Target: an anti-sigma factor from an Actinomycetes bacterium, possibly a single domain of it.

Target sequence: MKTSTSASVDLALPLRKEYAQVLRLAVAGIASRLDFNWEQIEDIKLASEEAFLLVMQKKMDKNIHFNFLLRPDRIAVNVVNAHLGSFNMQSYEQKYSFFILTGLMDKVDVVPRNESYFDLKFVKKLY

Starting nanobody, numbered sequentially along the chain: EVQLAESGGGLVEPGGSLRLSCAASGRTFSDNLMGWGRQAPGKQRELVATIWSSGYTTYVDSVKGRFTISRDNAKNTVYLQMNSLKPEDTAVYYCNALERIGRGEVHDSWGQGTQVTVSS

In silico complex, binder last:
Amino acid sequence: MKTSTSASVDLALPLRKEYAQVLRLAVAGIASRLDFNWEQIEDIKLASEEAFLLVMQKKMDKNIHFNFLLRPDRIAVNVVNAHLGSFNMQSYEQKYSFFILTGLMDKVDVVPRNESYFDLKFVKKLY
Amino acid sequence: EVQLAESGGGLVEPGGSLRLSCAASGRTFSDNLMGWGRQAPGKQRELVATIWSSGYTTYVDSVKGRFTISRDNAKNTVYLQMNSLKPEDTAVYYCNALERIGRGEVHDSWGQGTQVTVSS
């Protein structure tokens, strides 16, 4: 599929395990607007779910907010204003999650809003 | 794969300063989480500072306020400015990059290291 304009989709979900399936279905539909192959779509679904679970494990937020930015050559997934606490890259749990995201997506970044809240950003390129 | 080359280590008196540099090649530098680790004699390697492509940085408590990590994406280089050095900062310092080497495969790449010795 080819698009000449950018599109943005916002999705807010309760941070409960059963809503991870809703996320996976939504991501599949959103990512299918671009010419991603089945492996790329699976990567985007798995990365989004990993982010969902990472934020859920903190038990600080009741909801999670995803923003999906579609560009002609890529999808950018942004987890908006998530409570992640203090970052400690020596923590096995945080390091492992970022290993997973890095393995699935082409770009992974963390943008602080304050001491405990961050945007998680990850990008998949069509190639 | 990314190749990492450290420089700038040396012998310095307590209270002194050093600036370490890490040249990265082989992969797009700006997309990687970069960092510096160190390994003191008889101890395990520890990651002391990280920097994200956004410019967000983290530090272990023992170096906060004394060390500053920075990056220059145009030069594919990461720096560690080390001020107010203490004897306990004596270690081999390694540049670090988190690199995707295949679908679902990630490599925690380390350079060969540069020795920093803080001695009175």
């Amino acid at each position: 599929m080819k698009t000449s304009t950018s599109a943005s989709v916002d999705l807010a979900l309760p941070l409960r395990k059963e809503y991870a399936q809703v996320l996976r279905l939504a991501v599949a539909g959103i990512a299918s607007r671009l010419d991603f192959n089945w492996e790329q779509i699976e990567d985007i679904k798995l990365a989004s779910e990993e982010a969902f679970l990472l934020v859920m494990q903190k038990k600080m937020d009741k909801n999670i907010h995803f923003n999906f930015l579609l560009r002609p050559d890529r999808i950018a997934v942004n987890v908006v204003n998530a409570h992640l606490g203090s970052f400690n890259m020596q923590s096995y749990e945080q390091k492992y999650s970022f290993f997973i995201l890095t393995g699935l997506m082409d770009k992974v970044d963390v943008v602080p809003r304050n001491e405990s809240y961050f945007d998680l950003k990850f990008v998949k390129k069509l190639y | 794969e990314v190749q990492l080359a450290e420089s700038g280590g040396g012998l310095v008196e307590p209270g002194g300063s050093l600036r370490l540099s890490c040249a990265a090649s082989g992969r797009t530098f700006s997309d990687n989480l970069m960092g510096w680790g160190r390994q003191a004699p008889g101890k395990q390697r520890e990651l002391v500072a990280t920097i994200w492509s956004s410019g967000y940085t983290t530090y272990v408590d023992s170096v906060k306020g004394r060390f500053t990590i920075s990056r220059d994406n145009a030069k594919n280089t990461v720096y560690l400015q080390m001020n107010s050095l203490k004897p306990e900062d004596t270690a081999v310092y390694y540049c670090n990059a988190l690199e995707r080497i295949g679908r679902g495969e990630v490599h925690d790449s380390w350079g060969q290291g540069t020795q920093v010795t803080v001695s009175s």

All structures and binding effects described here are computed predictions, with no laboratory test behind them.

## Mutant 1

The mutation p.Leu33Ile alters a CDR1 residue that grazes target Met89. It is predicted to be neutral, so the starting design remains the baseline. Ile33 packs against Met89 and binder Asn32 gains contacts, but binder Arg100 loses its salt bridge to target Asp106, perhaps cancelling the gain.

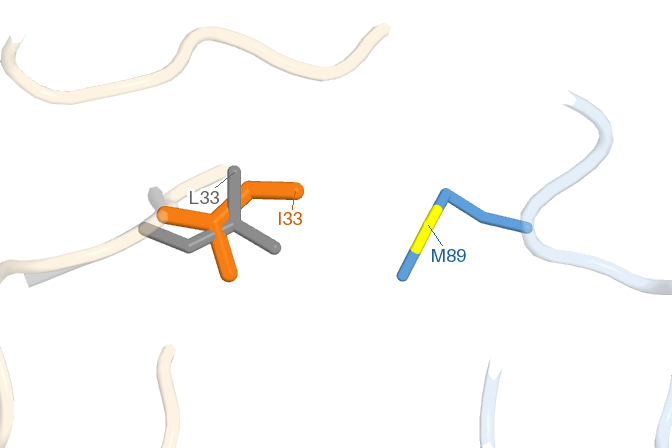
p.Leu33Ile beside target Met89, with the old side chain gray, the new one orange and target residues blue. In every panel, a dashed line is a polar contact in that particular model; the discussion ignores those that don't recur across predictions.

## Mutant 2

In CDR3, p.Gly104Gln + p.Val106Thr replaces a glycine bonded backbone to backbone with target Gly103 and a valine resting on target Phe99 and Thr102. The pair is predicted to be strongly beneficial and becomes the baseline.

The old contacts survive. Gln104 also hydrogen-bonds to target Asp43 and packs against target Leu104, while Thr106 bonds to the backbone of Phe99 and Gly103. Adding polar bonds without sacrificing this packing probably helps, though neither mutation is tested alone.

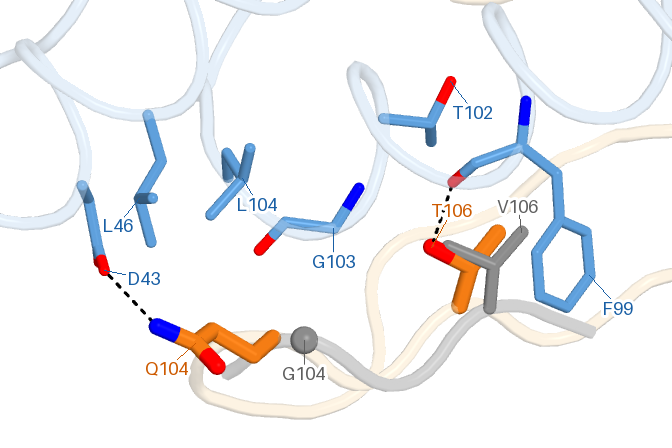
p.Gly104Gln + p.Val106Thr with target Asp43, Phe99, Thr102, Gly103 and Leu104.

## Mutant 3

Binder Ser53 (CDR2) hydrogen-bonds to target Asp109, and binder Leu98 (CDR3) lies against target Phe99. Changing both, p.Ser53Tyr + p.Leu98Arg, is predicted to be strongly deleterious. Tyr53 only brushes Asp109, and Arg98 packs on target Phe99 and Thr102. Tyrosine may be too bulky, or a charge may suit the aromatic patch poorly.

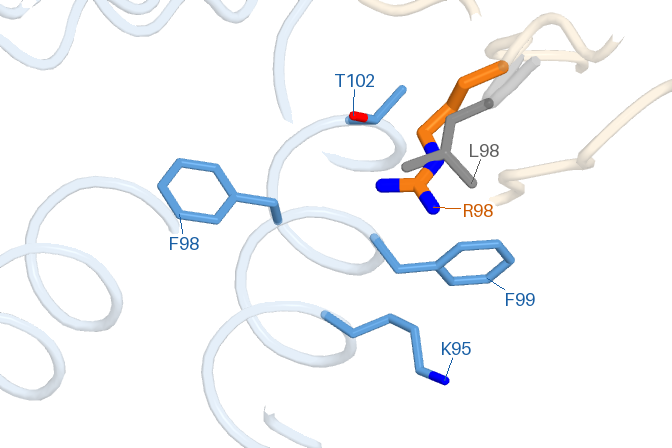
p.Leu98Arg with target Lys95, Phe98, Phe99 and Thr102.

## Mutant 4

This mutant is p.Arg27Tyr + p.Ser53Gly + p.Tyr59Asn + p.Arg103Trp. Arg27 (CDR1) has no stable target contact, Ser53 bonds to target Asp109, and Tyr59 (CDR2) skims target Gln90. Arg103 (CDR3) contacts target Glu39 and forms a salt bridge with target Asp43.

The predicted effect is strongly deleterious. Tyr27 and Asn59 make no lasting contact, and Gly53 binds Asp109 through its backbone. Trp103 reaches both acids but cannot pair with their charge, a plausible cost even though binder Arg100 now bridges to Asp43.

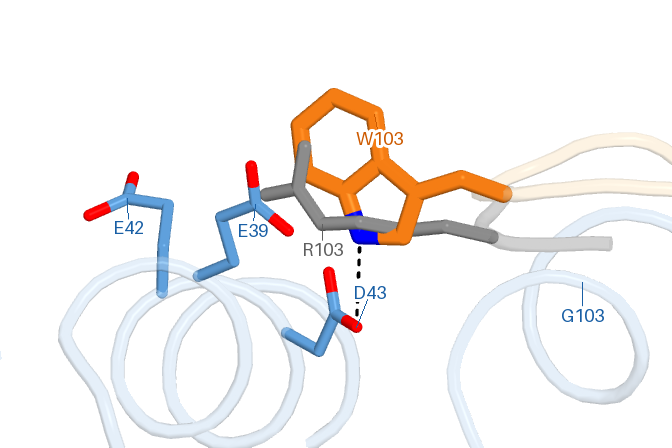
p.Arg103Trp with target Glu39, Glu42, Asp43 and Gly103.

## Mutant 5

On its own, p.Glu99Asn changes a CDR3 residue in marginal contact with target Thr102. It is predicted to be deleterious. Asn99 is equally marginal and binder Asn32 gains packing on target Lys107, so the contacts do not explain the decline.

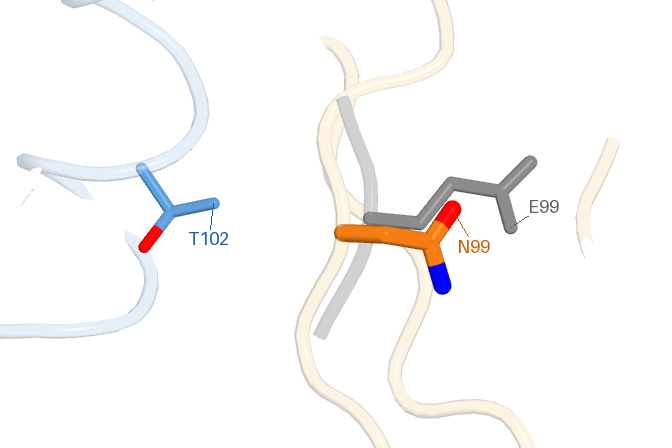
p.Glu99Asn beside target Thr102.

## Mutant 6

Next comes p.Trp52Phe + p.Ser53Ala + p.Tyr56Leu + p.Arg100Lys. In CDR2, Trp52 covers target Met89, Phe98 and Val108 through Val110, Ser53 bonds to target Asp109, and Tyr56 packs on target Phe87, Val110, Pro112 and Phe118. In CDR3, Arg100 contacts target Thr102 and Gly103 and pairs with target Asp106.

The combination is predicted to be beneficial and is the new baseline. Phe52 trades Val108 for Phe87, Leu56 keeps the tyrosine's partners, and binder Thr58 gains contacts with target Phe87 and Gln90. Ala53 loses the hydrogen bond, and Lys100 loses the salt bridge while still bonding to Gly103. Smaller hydrophobic residues may let CDR2 seat better, but no single mutation can be credited.

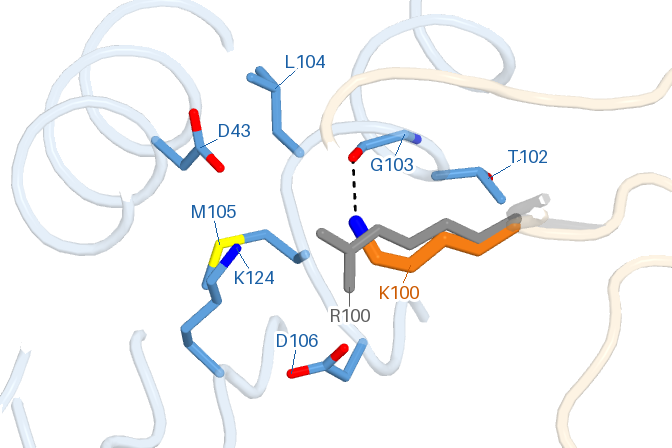
p.Arg100Lys with target Thr102, Gly103, Met105, Asp106 and Lys124.

## Mutant 7

The set p.Thr50Tyr + p.Leu56Val + p.Gly102Asn + p.Gln104Ser spans CDR2 and CDR3. Thr50 rests on target Met89, Leu56 fills the patch around target Phe87, Gly102 grazes target Gly103, and Gln104 bonds to target Asp43.

It is predicted to be strongly deleterious, and no reliable binding pose emerges. Tyrosine might crowd Met89, while valine and serine might fall short of their partners.

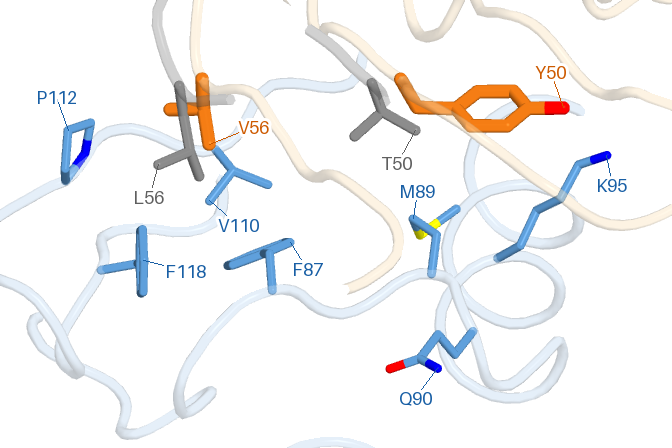
p.Thr50Tyr + p.Leu56Val with target Phe87, Met89, Val110, Pro112 and Phe118.

## Mutant 8

With p.Phe52Tyr + p.Ala53His + p.Ser54Phe + p.Leu98Phe, four side chains grow. Phe52 sits among target Phe87, Met89 and Phe98, and Ala53 skims target Asp109. Ser54 (CDR2) hydrogen-bonds to target Asp109 and Val110, and Leu98 packs on target Lys95, Phe98 and Phe99.

The prediction is strongly deleterious, with the nanobody's placement uncertain. Crowding and loss of the serine hydroxyl are possible causes.

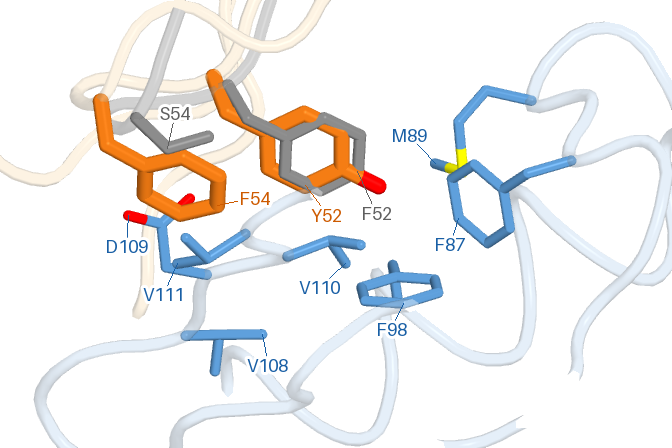
p.Phe52Tyr + p.Ser54Phe overlaid on the baseline pose, with target Phe87, Met89, Phe98, Asp109 and Val110.

## Mutant 9

Here p.Leu33Tyr + p.Arg103Phe replaces a leucine just touching target Met89 and an arginine salt-bridged to target Glu39 and Asp43. This is predicted to be strongly deleterious. The nanobody shifts, with Tyr33 packing on target Met89 and Phe98 and Phe103 making no stable contact. As in mutant 4, an aromatic ring seems a poor substitute for positive charge, although Tyr33 may share the blame.

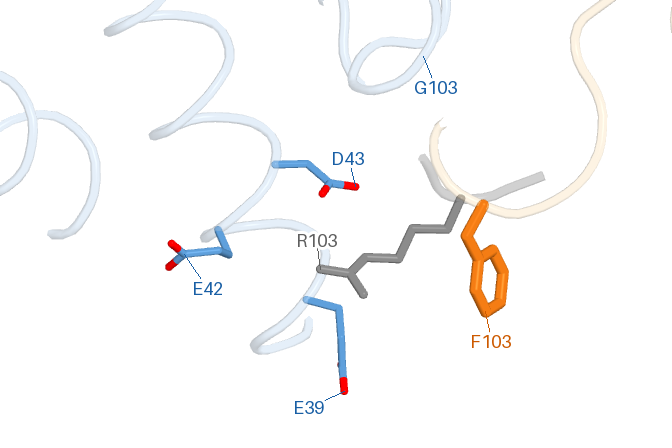
p.Arg103Phe with target Glu39, Glu42, Asp43 and Gly103.

## Mutant 10

The mutation p.Leu33Ile returns on the current baseline, where leucine still only grazes target Met89. This time it is predicted to be beneficial and is carried forward. Ile33 packs on target Phe98, binder Thr50 bonds to target Gln90, and binder Thr58 bonds to the Met89 backbone. The contrast with mutant 1 suggests that isoleucine's fit depends on its neighbors, perhaps the smaller residue now at binder position 52.

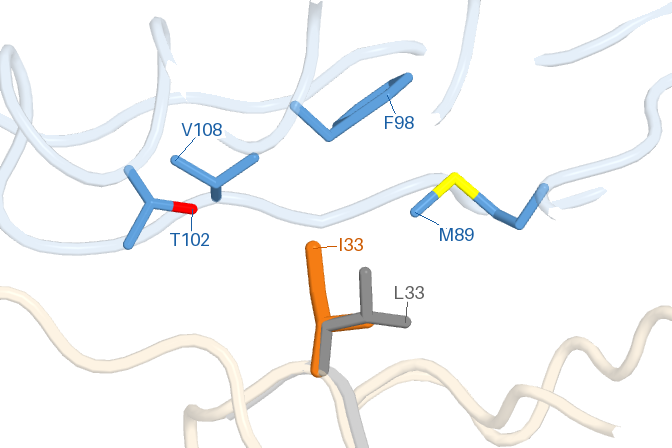
p.Leu33Ile with target Met89, Phe98, Thr102 and Val108.

## Mutant 11

Two threonines change in p.Thr58Gly + p.Thr106Val. Thr58 (CDR2) packs on target Phe87 and Asn88 and bonds to target Met89 and Gln90, while Thr106 bonds to the backbone of target Phe99 and Gly103.

The pair is predicted to be strongly deleterious. Gly58 makes no lasting contact, Val106 retains only packing, and binder Ile33 and Leu98 lose target Phe98. Removing hydrogen bonds at two separate sites probably loosens the interface.

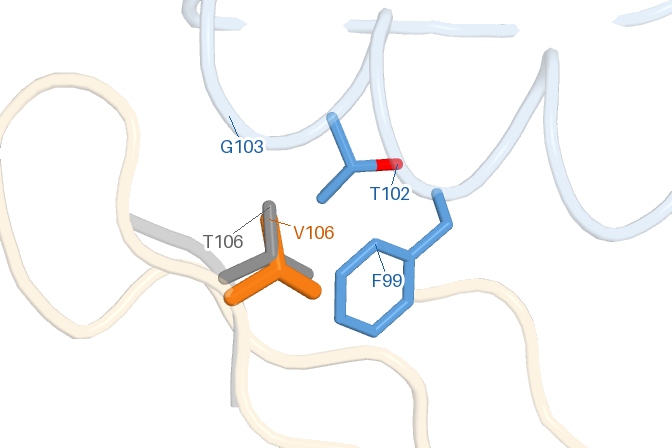
p.Thr106Val with target Phe99, Thr102 and Gly103.

## Mutant 12

Binder Asp108 (CDR3) forms a salt bridge with target Lys95 and packs on target Phe99. The single mutation p.Asp108Gln is predicted to be deleterious. Gln108 merely brushes Phe99, binder Leu98 loses packing, and binder Asp31 loses its salt bridge to target Lys107. The charge pair with Lys95 likely helps position CDR3.

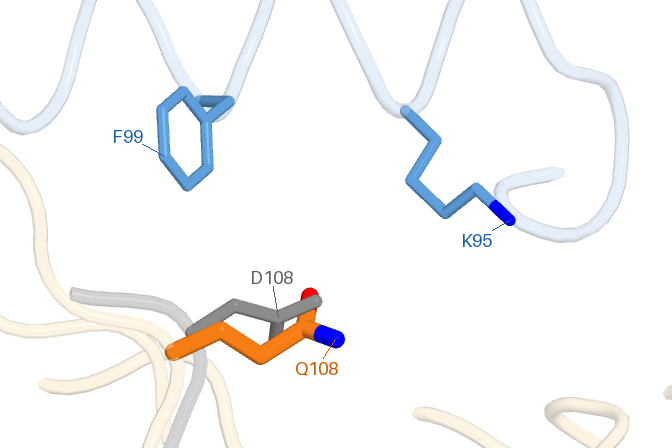
p.Asp108Gln with target Lys95 and Phe99.

## Mutant 13

In p.Thr58Pro + p.Lys100Arg + p.Glu105Asp + p.Thr106Val, the same two hydrogen-bonding threonines change alongside Lys100 and Glu105 of CDR3. The lysine bonds to target Gly103, which the glutamate only skims.

The mutant is predicted to be strongly deleterious and has no dependable pose. Losing both hydroxyls would be consistent with mutant 11, but the four effects cannot be separated.

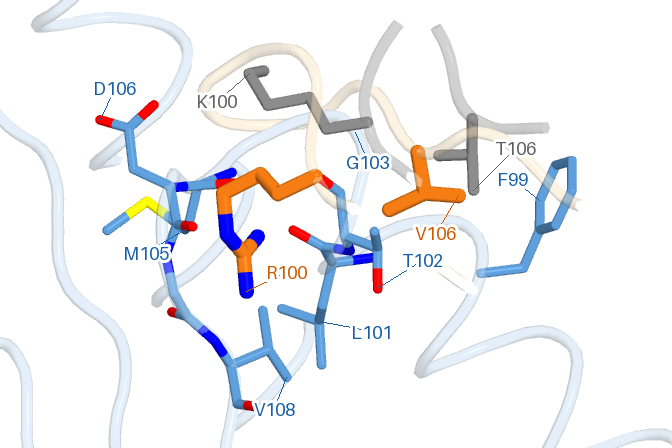
p.Lys100Arg + p.Thr106Val overlaid on the baseline pose, with target Phe99, Thr102, Gly103 and Asp106.

## Mutant 14

The mutations are p.Ala53Gly + p.Tyr59Phe + p.Leu98Ile + p.Asp108Asn. Ala53 and Tyr59 now make backbone hydrogen bonds to target Asp109 and Gln90, respectively. Leu98 packs on target Lys95, Phe98 and Phe99, and Asp108 pairs with Lys95.

Together they are predicted to be strongly deleterious. Both backbone bonds and the salt bridge disappear, and Ile98 keeps only Phe99. Each swap looks conservative, but the losses probably accumulate.

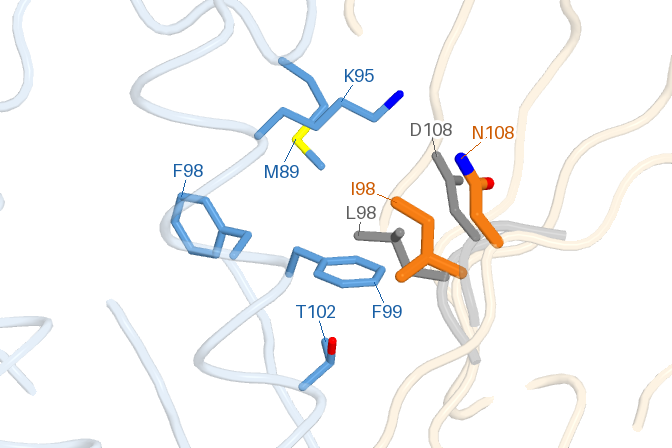
p.Leu98Ile + p.Asp108Asn with target Lys95, Phe98 and Phe99.

## Mutant 15

In CDR2, p.Phe52Pro + p.Tyr59Thr replaces the ring nestled among target Phe87, Met89, Phe98 and Val110 and the tyrosine whose backbone bonds to target Gln90. The change is predicted to be strongly deleterious, leaving the binding pose unresolved. Proline may underfill this hydrophobic site and distort the loop, though Thr59 could contribute.

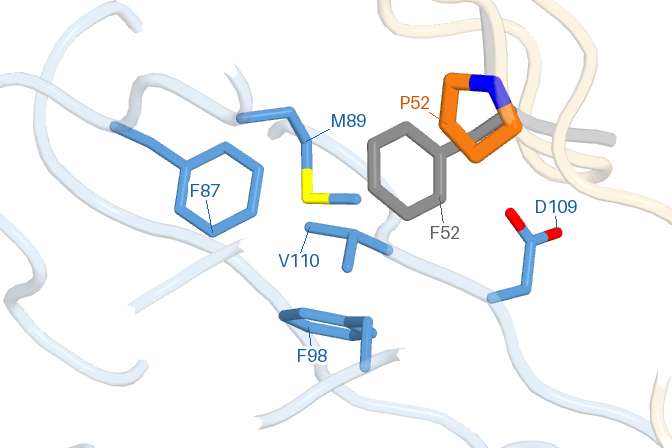
p.Phe52Pro overlaid on the baseline pose, with target Phe87, Met89, Phe98, Asp109 and Val110.

## Design and target preferences

The best design is mutant 10, which includes the mutations of mutants 2 and 6. It has a confidently modelled interface and is predicted to be far better than the start.

Final sequence: EVQLAESGGGLVEPGGSLRLSCAASGRTFSDNIMGWGRQAPGKQRELVATIFASGLTTYVDSVKGRFTISRDNAKNTVYLQMNSLKPEDTAVYYCNALEKIGRQETHDSWGQGTQVTVSS

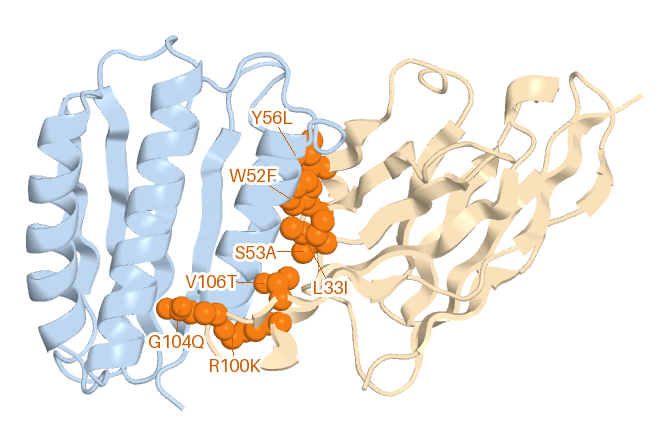
The final complex, with the target pale blue, the binder pale orange and side chains that differ from the start as orange spheres.

The predictions favor moderately sized hydrophobic residues against the target's nonpolar surface. Binder Ile33, Phe52 and Leu98 converge on target Phe98, while binder Leu56 covers target Phe87, Val110, Pro112 and Phe118.

Around this core, they favor hydrogen-bonding side chains: binder Ser54 at target Asp109, Thr50 and Thr58 at target Gln90, Gln104 at target Asp43, and Thr106 at the backbone of target Phe99 and Gly103. Opposite charges complete the interface, with binder Arg103 facing target Glu39 and Asp43, Asp108 facing target Lys95, and Asp31 facing target Lys107.

Single mutations argue against neutralizing binder Asp108 or Glu99. Combined mutations argue, less directly, against aromatics at binder position 103, bulky residues at 50, 53 and 54, proline at 52, and removing the hydroxyls at 58 and 106.